Client: The target is the transcription antitermination protein NusB from Gammaproteobacteria: MVVARRQARRCAVQAIYQWQLTGDEPRIIQEQFKTRDGYRGCDETYFRRLLDGVAEHAEALDTALAPHLDRPPAELDQVERAILRLTGFELLHCVDVPWRAAVNEAVELAKMFGASESHRYINTVLDALARLARPDELGPRRTPPARAAGPALDDAAPVATDTPDEDD

The starting nanobody is: QVQLVESGGGLVQAGGSLRLSCAASGFTFAIYIMAWYRQAPGKQRELVAAISPFDPPKYADFVKGRFTISRGNAKNTVYLQMNSLSVEDTAVYYCATRLFVGRLGSYEWWGQGTQVTVSS

A model of the two together, with the target as the first chain:
């Protein structure tokens, strides 16, 4: 499940990127992606959920992201925009996805596909959005971090910022 | 359906030239990175050249100066002009494509390949 959804996110960020540049119908992009070597092992239902959800809600996602960006959404690098839209959709619409998992996976996508420093920017923006979108799930992190997250990766906290006093 | 079809291979004498073509269909060619790979018998597949819609072409070190990759968007075709061929260039040449220029990006679709044979 975790591996299959991770593969679905890798496919979805690329599909969203293509959709952003071309305006192709999501269904057409979905059919093309089925033949990719990287599609094997993908959670197909989750892949379609992500692409369809972003395509349907793109304007609302950009609006929710905008207060946390250092530039207008339209001026974002297209890979960064695709990651932010994907994970913004997860945070706002996918209640079954823990916020830490969503943000951590977005950072990994940024390391894989983005520019060398994109992951830091992505982490800062999505941590801020998560605090607004998931207030009950976040809870206060003011207690000492003596209980680090276990070795499991299912909800590894990426620590949305390494410097909680500064957006980077 | 996504298709990549190579052509232009064949037998050529050392010092000669060939021009490979890869006709692409079933995807939005203009935003994809196109590449040529080759594989000699018993060896691993290796990158020859890549062309992005956004960045200058890139070439493997062994190819520098002899081969030129180009793309014709009107025909959805990528080309590899191969000059000054030697026996070491004998291989099956594959066309491949991917969407991102990332550190870990992999080519998602591959052609069937075209044989290039350079005789001494």
């Amino acid at each position: 499940m975790v591996v299959a959804r991770r593969q679905a996110r890798r496919c979805a960020v690329q599909a969203i990127y293509q959709w952003q540049l071309t305006g192709d119908e999501p269904r057409i992009i979905q059919e093309q992606f089925k033949t990719r070597d990287g599609y094997r092992g993908c959670d197909e239902t989750y892949f379609r959920r992500l692409l369809d959800g972003v395509a349907e809600h793109a304007e609302a996602l950009d609006t929710a992201l905008a207060p946390h960006l250092d530039r207008p959404p339209a001026e974002l690098d297209q890979v960064e925009r695709a990651i932010l839209r994907l994970t913004g959709f997860e945070l706002l619409h996918c209640v079954d996805v823990p916020w830490r998992a969503a943000v951590n996976e977005a950072v990994e996508l940024a390391k894989m596909f983005g520019a060398s420093e994109s992951h830091r920017y992505i982490n800062t923006v999505l941590d801020a959005l998560a605090r607004l979108a998931r207030p009950d799930e976040l809870g206060p992190r003011r207690t000492p971090p003596a209980r680090a997250a276990g070795p499991a990766l299912d909800d590894a906290a990426p620590v949305a910022t390494d410097t909680p006093d500064e957006d980077d | 359906q996504v298709q990549l079809v190579e052509s232009g291979g064949g037998l050529v004498q050392a010092g000669g030239s060939l021009r490979l073509s890869c006709a692409a269909s079933g995807f939005t060619f203009a935003i994809y990175i196109m590449a040529w790979y080759r594989q000699a018998p018993g060896k691993q597949r290796e990158l020859v050249a890549a062309i992005s819609p956004f960045d200058p072409p890139k070439y493997a070190d062994f190819v520098k100066g002899r081969f030129t990759i180009s793309r014709g968007n009107a025909k959805n075709t990528v080309y590899l002009q191969m000059n000054s061929l030697s026996v070491e260039d004998t291989a099956v040449y594959y066309c491949a494509t991917r969407l991102f220029v990332g550190r870990l990006g992999s080519y998602e679709w591959w052609g069937q390949g075209t044989q290039v044979t350079v005789s001494s």

Consultant: All structures and binding outcomes here are predictions, with no measurements behind them.

Client: The first design is Y32→I, numbering sequentially along each chain. In the binder's CDR1, Y32 hydrogen-bonds to target Q18. Is the nanobody predicted to bind more or less avidly?

Consultant: Less avidly, it seems. No reliable binding arrangement emerges. Isoleucine has neither a hydroxyl nor a ring, so losing the bond to Q18 is a plausible cause.

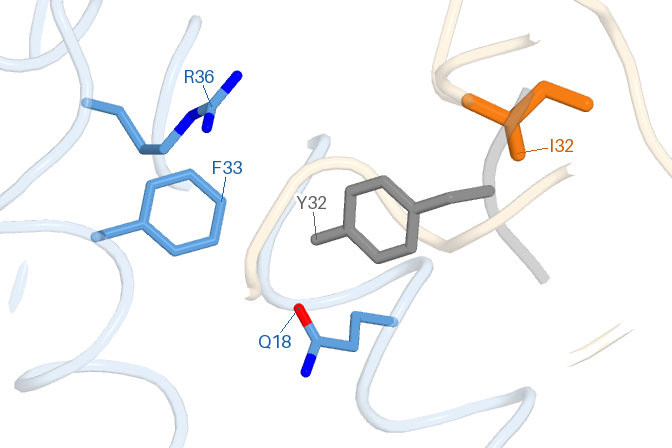
Y32→I beside target Q18, F33 and R36, with the old side chain gray, the new one orange and target residues blue. Each close-up shows one of several predicted models, with close polar atoms joined by dashes; some don't hold up in repeat predictions, and the text doesn't count them.

Client: In CDR3, L99 rests against target Q14, Y17 and Q18. Tell me whether L99→E affects predicted binding.

Consultant: It seems to: modelled binding weakens sharply. The nanobody can't be placed with confidence, perhaps because burying a carboxylate against this helix is costly.

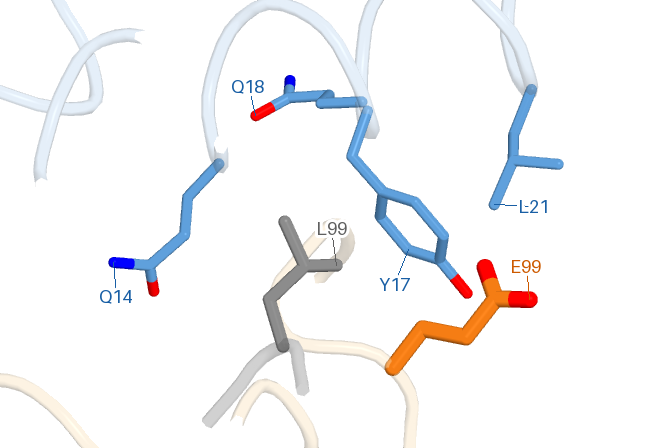
L99→E with target Q14, Y17, Q18 and L21.

Client: G102 in CDR3 only grazes target M112 and F113. Does G102→S reduce the predicted affinity?

Consultant: No, predicted affinity seems to increase. Serine fits against F113, and it may also steady the loop, being less flexible than glycine. This design becomes the parent sequence.

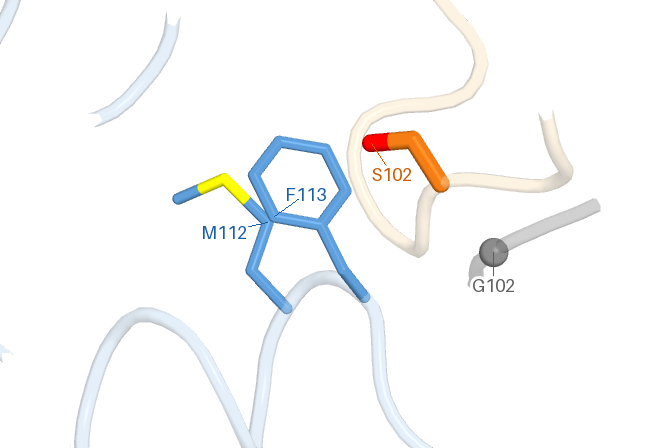
G102→S next to target M112 and F113.

Client: Nearby, binder F100 nestles among target Q14, Y17, V79 and F113. After F100→M, is binding expected to be tighter or looser?

Consultant: Much tighter, the predictions suggest. Methionine meets the same residues, so the contacts alone don't explain the gain. An aliphatic chain may fit this largely hydrophobic patch better than a broad ring. M100 joins S102 in the parent sequence.

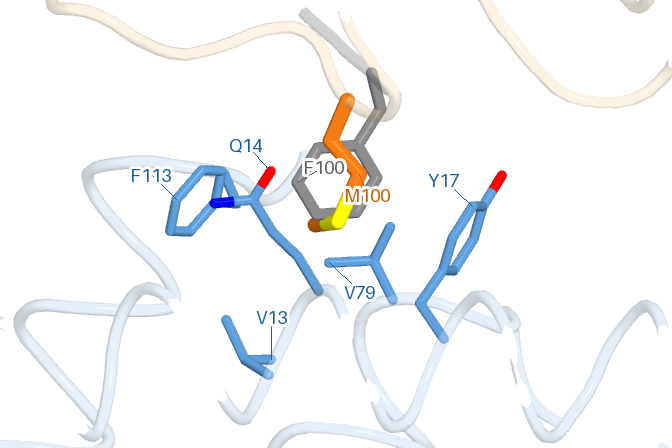
F100→M among target V13, Q14, Y17, V79 and F113.

Client: W109 in CDR3 lies against target T35 and R36, hydrogen-bonding to T35's side chain and backbone. Tell me whether W109→R affects modelled binding.

Consultant: It appears to: predicted binding is far weaker. Arginine only brushes target D37 and the nanobody shifts. Binder Y32 loses its bonds to target Q18 and R36, and binder R103 its packing against target M112. The indole probably anchors this edge, and a positive charge near R36 may be unwelcome.

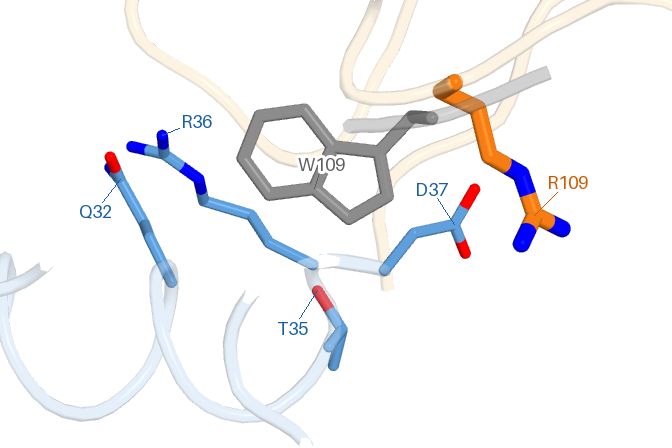
W109→R near target Q32, T35, R36 and D37.

Client: L99→A shortens the binder leucine that covers target Q14, Y17 and Q18. Does it reduce the computed affinity?

Consultant: Yes, computed affinity falls steeply, and no convincing complex emerges. Since alanine is uncharged, the problem it shares with glutamate is probably the loss of leucine's hydrophobic bulk.

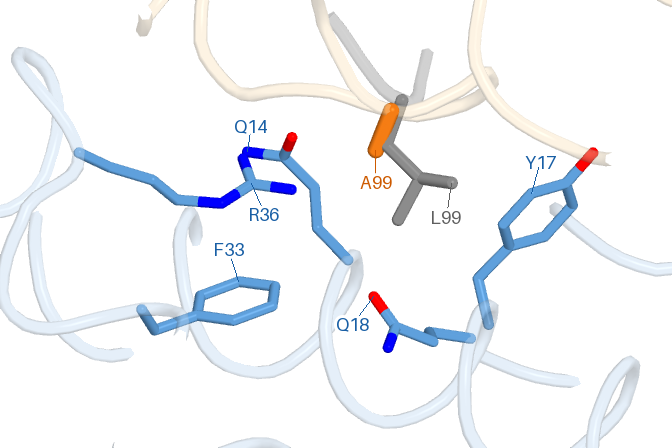
L99→A, overlaid on the earlier design's pose, with target Q14, Y17, Q18, F33 and R36.

Client: Y107 in CDR3 makes only glancing contact with target D37. After Y107→R, is the nanobody predicted to bind more or less avidly?

Consultant: Far less avidly, by the prediction. Its placement becomes uncertain, which so slight a contact doesn't explain. The tyrosine might support the shape of CDR3.

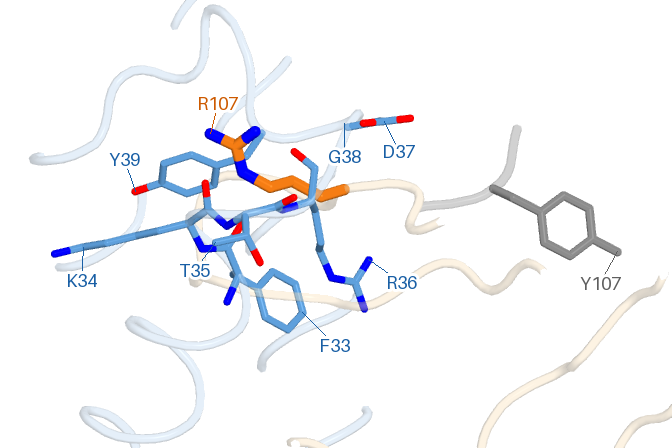
Y107→R, overlaid on the earlier design's pose, with target F33 through Y39.

Client: Tell me whether Y107→L, an uncharged replacement for that tyrosine near target D37, affects predicted binding.

Consultant: It seems to: modelled binding weakens greatly. Leucine still skims D37, but binder R103 loses its packing against target M112, and binder E108 its hydrogen bond to the backbone of target G38. With both replacements costly, tyrosine plausibly helps position the loop's other residues.

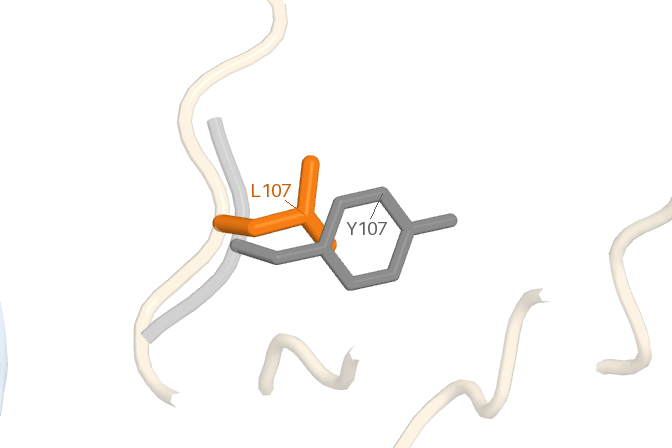
Y107→L, with no target residue close enough to be drawn.

Client: Binder M100 contacts target Q14, Y17, V79 and F113. Does M100→I reduce the expected affinity?

Consultant: No, predicted affinity seems steady. Isoleucine reaches the same partners, suggesting that the patch accepts a medium aliphatic side chain, branched or not. The parent sequence keeps methionine.

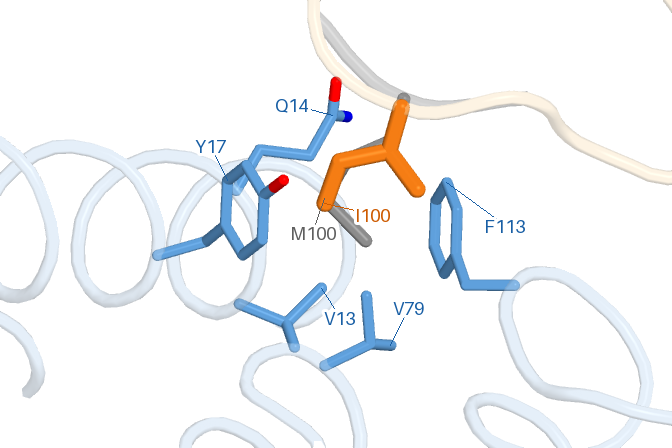
M100→I among target V13, Q14, Y17, V79 and F113.

Client: In the parent sequence, Y32 hydrogen-bonds to both Q18 and R36 of the target. After Y32→R, is modelled binding stronger or weaker?

Consultant: Much weaker, the modelling suggests, with no dependable bound orientation. Arginine can donate hydrogen bonds but can't accept one from R36 as a hydroxyl can, and the two positive charges may repel.

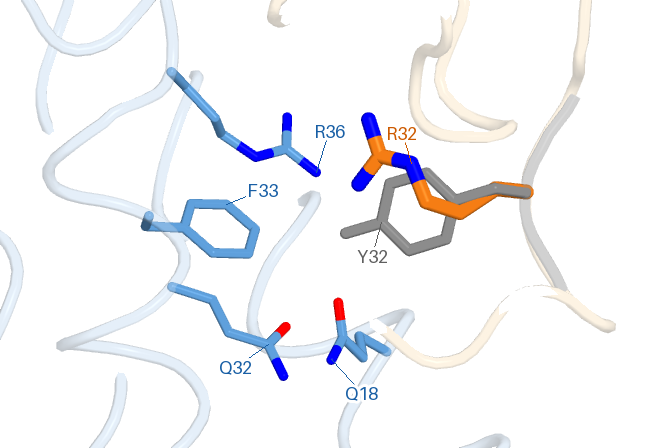
Y32→R, overlaid on the earlier design's pose, with target Q18, Q32, F33 and R36.

Client: L104 in CDR3 leans on target M112. Tell me whether L104→W changes predicted binding.

Consultant: It seems to: computed binding weakens. Tryptophan still meets M112, and binder S102 now does too, but binder R103 loses its packing there. The larger ring may rearrange the loop unfavorably around that methionine.

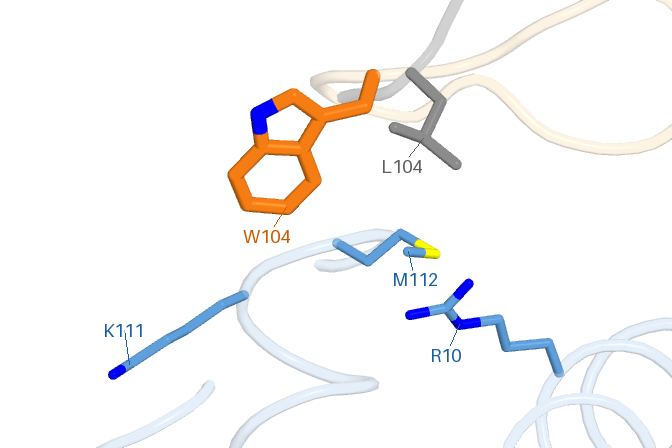
L104→W beside target R10, K111 and M112.

Client: W109→T removes the binder indole that bonds to target T35 and covers T35 and R36. Does it reduce the predicted affinity?

Consultant: Yes, predicted affinity drops a long way. Threonine hardly reaches either residue, and binder L104 loses its hold on target M112. A new contact between binder V2 and target Q32 doesn't compensate. Taken with the arginine design, this suggests that the site needs tryptophan's broad face as well as a hydrogen-bonding group.

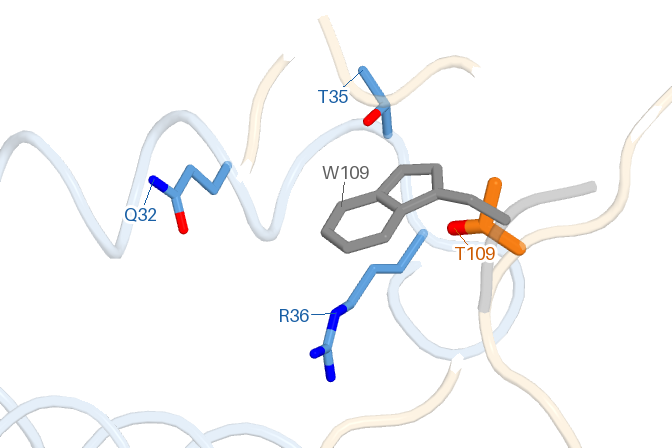
W109→T near target Q32, T35 and R36.

Client: Y32→W keeps an aromatic ring where the binder bonds to target Q18 and R36. Is the nanobody expected to bind more or less avidly?

Consultant: Far less avidly, according to the prediction. Tryptophan merely grazes both partners. Binder L104 also loses its packing against target M112, and binder E108 its bonds to the backbone of target D37 and G38. Isoleucine, arginine and tryptophan all lack tyrosine's hydroxyl, so its placement probably matters more than aromaticity alone.

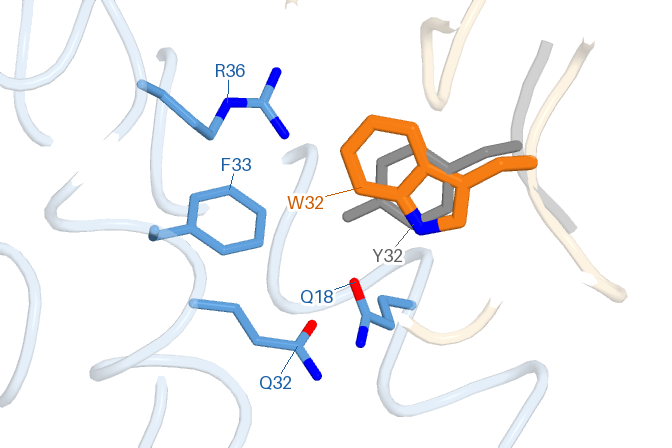
Y32→W with target Q18, Q32, F33 and R36.

Client: T28 in CDR1 hydrogen-bonds to target D24. Tell me whether T28→I affects computed binding.

Consultant: It appears to: predicted binding weakens. Isoleucine settles against target T22 but can't bond to D24. Binder I31 loses its own contact with T22, and binder Y32 trades its bond to target R36 for one to target Q32. A small polar residue seems to keep CDR1 better aligned.

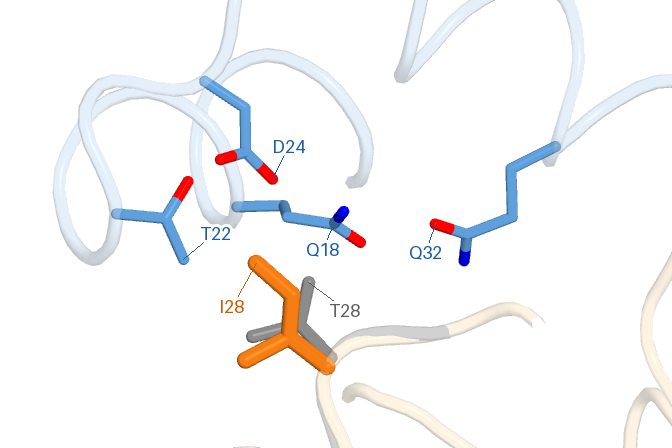
T28→I near target Q18, T22, D24 and Q32.

Client: F54 in CDR2 lightly brushes target Y17 and L21. Does F54→S reduce the modelled affinity?

Consultant: No, modelled affinity seems to increase. Serine makes no lasting contact with the target, so no new interaction explains this. Removing a bulky ring at the rim may let the other loops seat better. S54 enters the parent sequence.

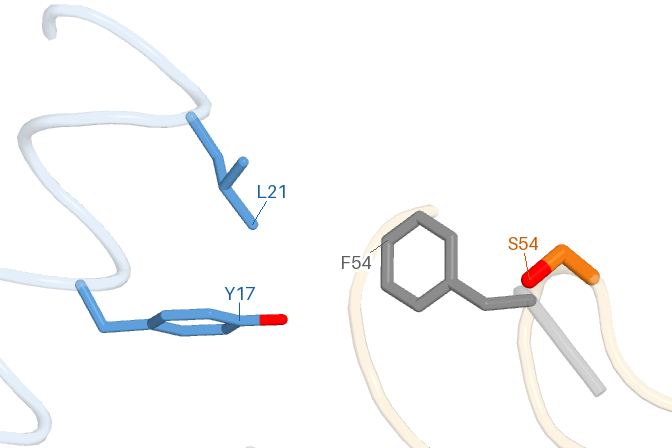
F54→S beside target Y17 and L21.

Client: Which design comes out best overall?

Consultant: G102→S + F100→M + F54→S, predicted to bind far better than the start, with a confidently modelled interface. Its sequence is: QVQLVESGGGLVQAGGSLRLSCAASGFTFAIYIMAWYRQAPGKQRELVAAISPSDPPKYADFVKGRFTISRGNAKNTVYLQMNSLSVEDTAVYYCATRLMVSRLGSYEWWGQGTQVTVSS

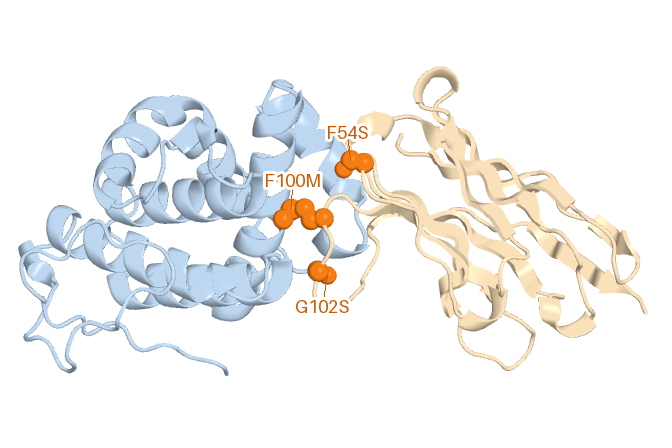
The whole final complex, with the target pale blue, the binder pale orange and the substituted side chains S54, M100 and S102 as orange spheres.

Client: What does this target want from a binder?

Consultant: The predictions favor aliphatic packing from CDR3: leucine at binder position 99 against target Q14, Y17 and Q18, and methionine or isoleucine at 100, reaching target V79 and F113. Alongside, they prefer serine to glycine at 102 and leucine to tryptophan at 104.

They also favor well-placed hydrogen bonds, from binder T28 to target D24, binder Y32 to target Q18 and R36, and binder W109 to target T35. Binder R103 bonds to the target backbone at K111, M112 and G114, binder E108 forms a salt bridge with target R36, and binder I31 covers target Q18, L21 and T22, though no substitution tests these three.

On the binder, the predictions argue against charging or shrinking L99, replacing Y32 or W109, and treating Y107 as dispensable because it hardly meets the target. At position 54, on the rim, they favor a small serine over a bulky phenylalanine.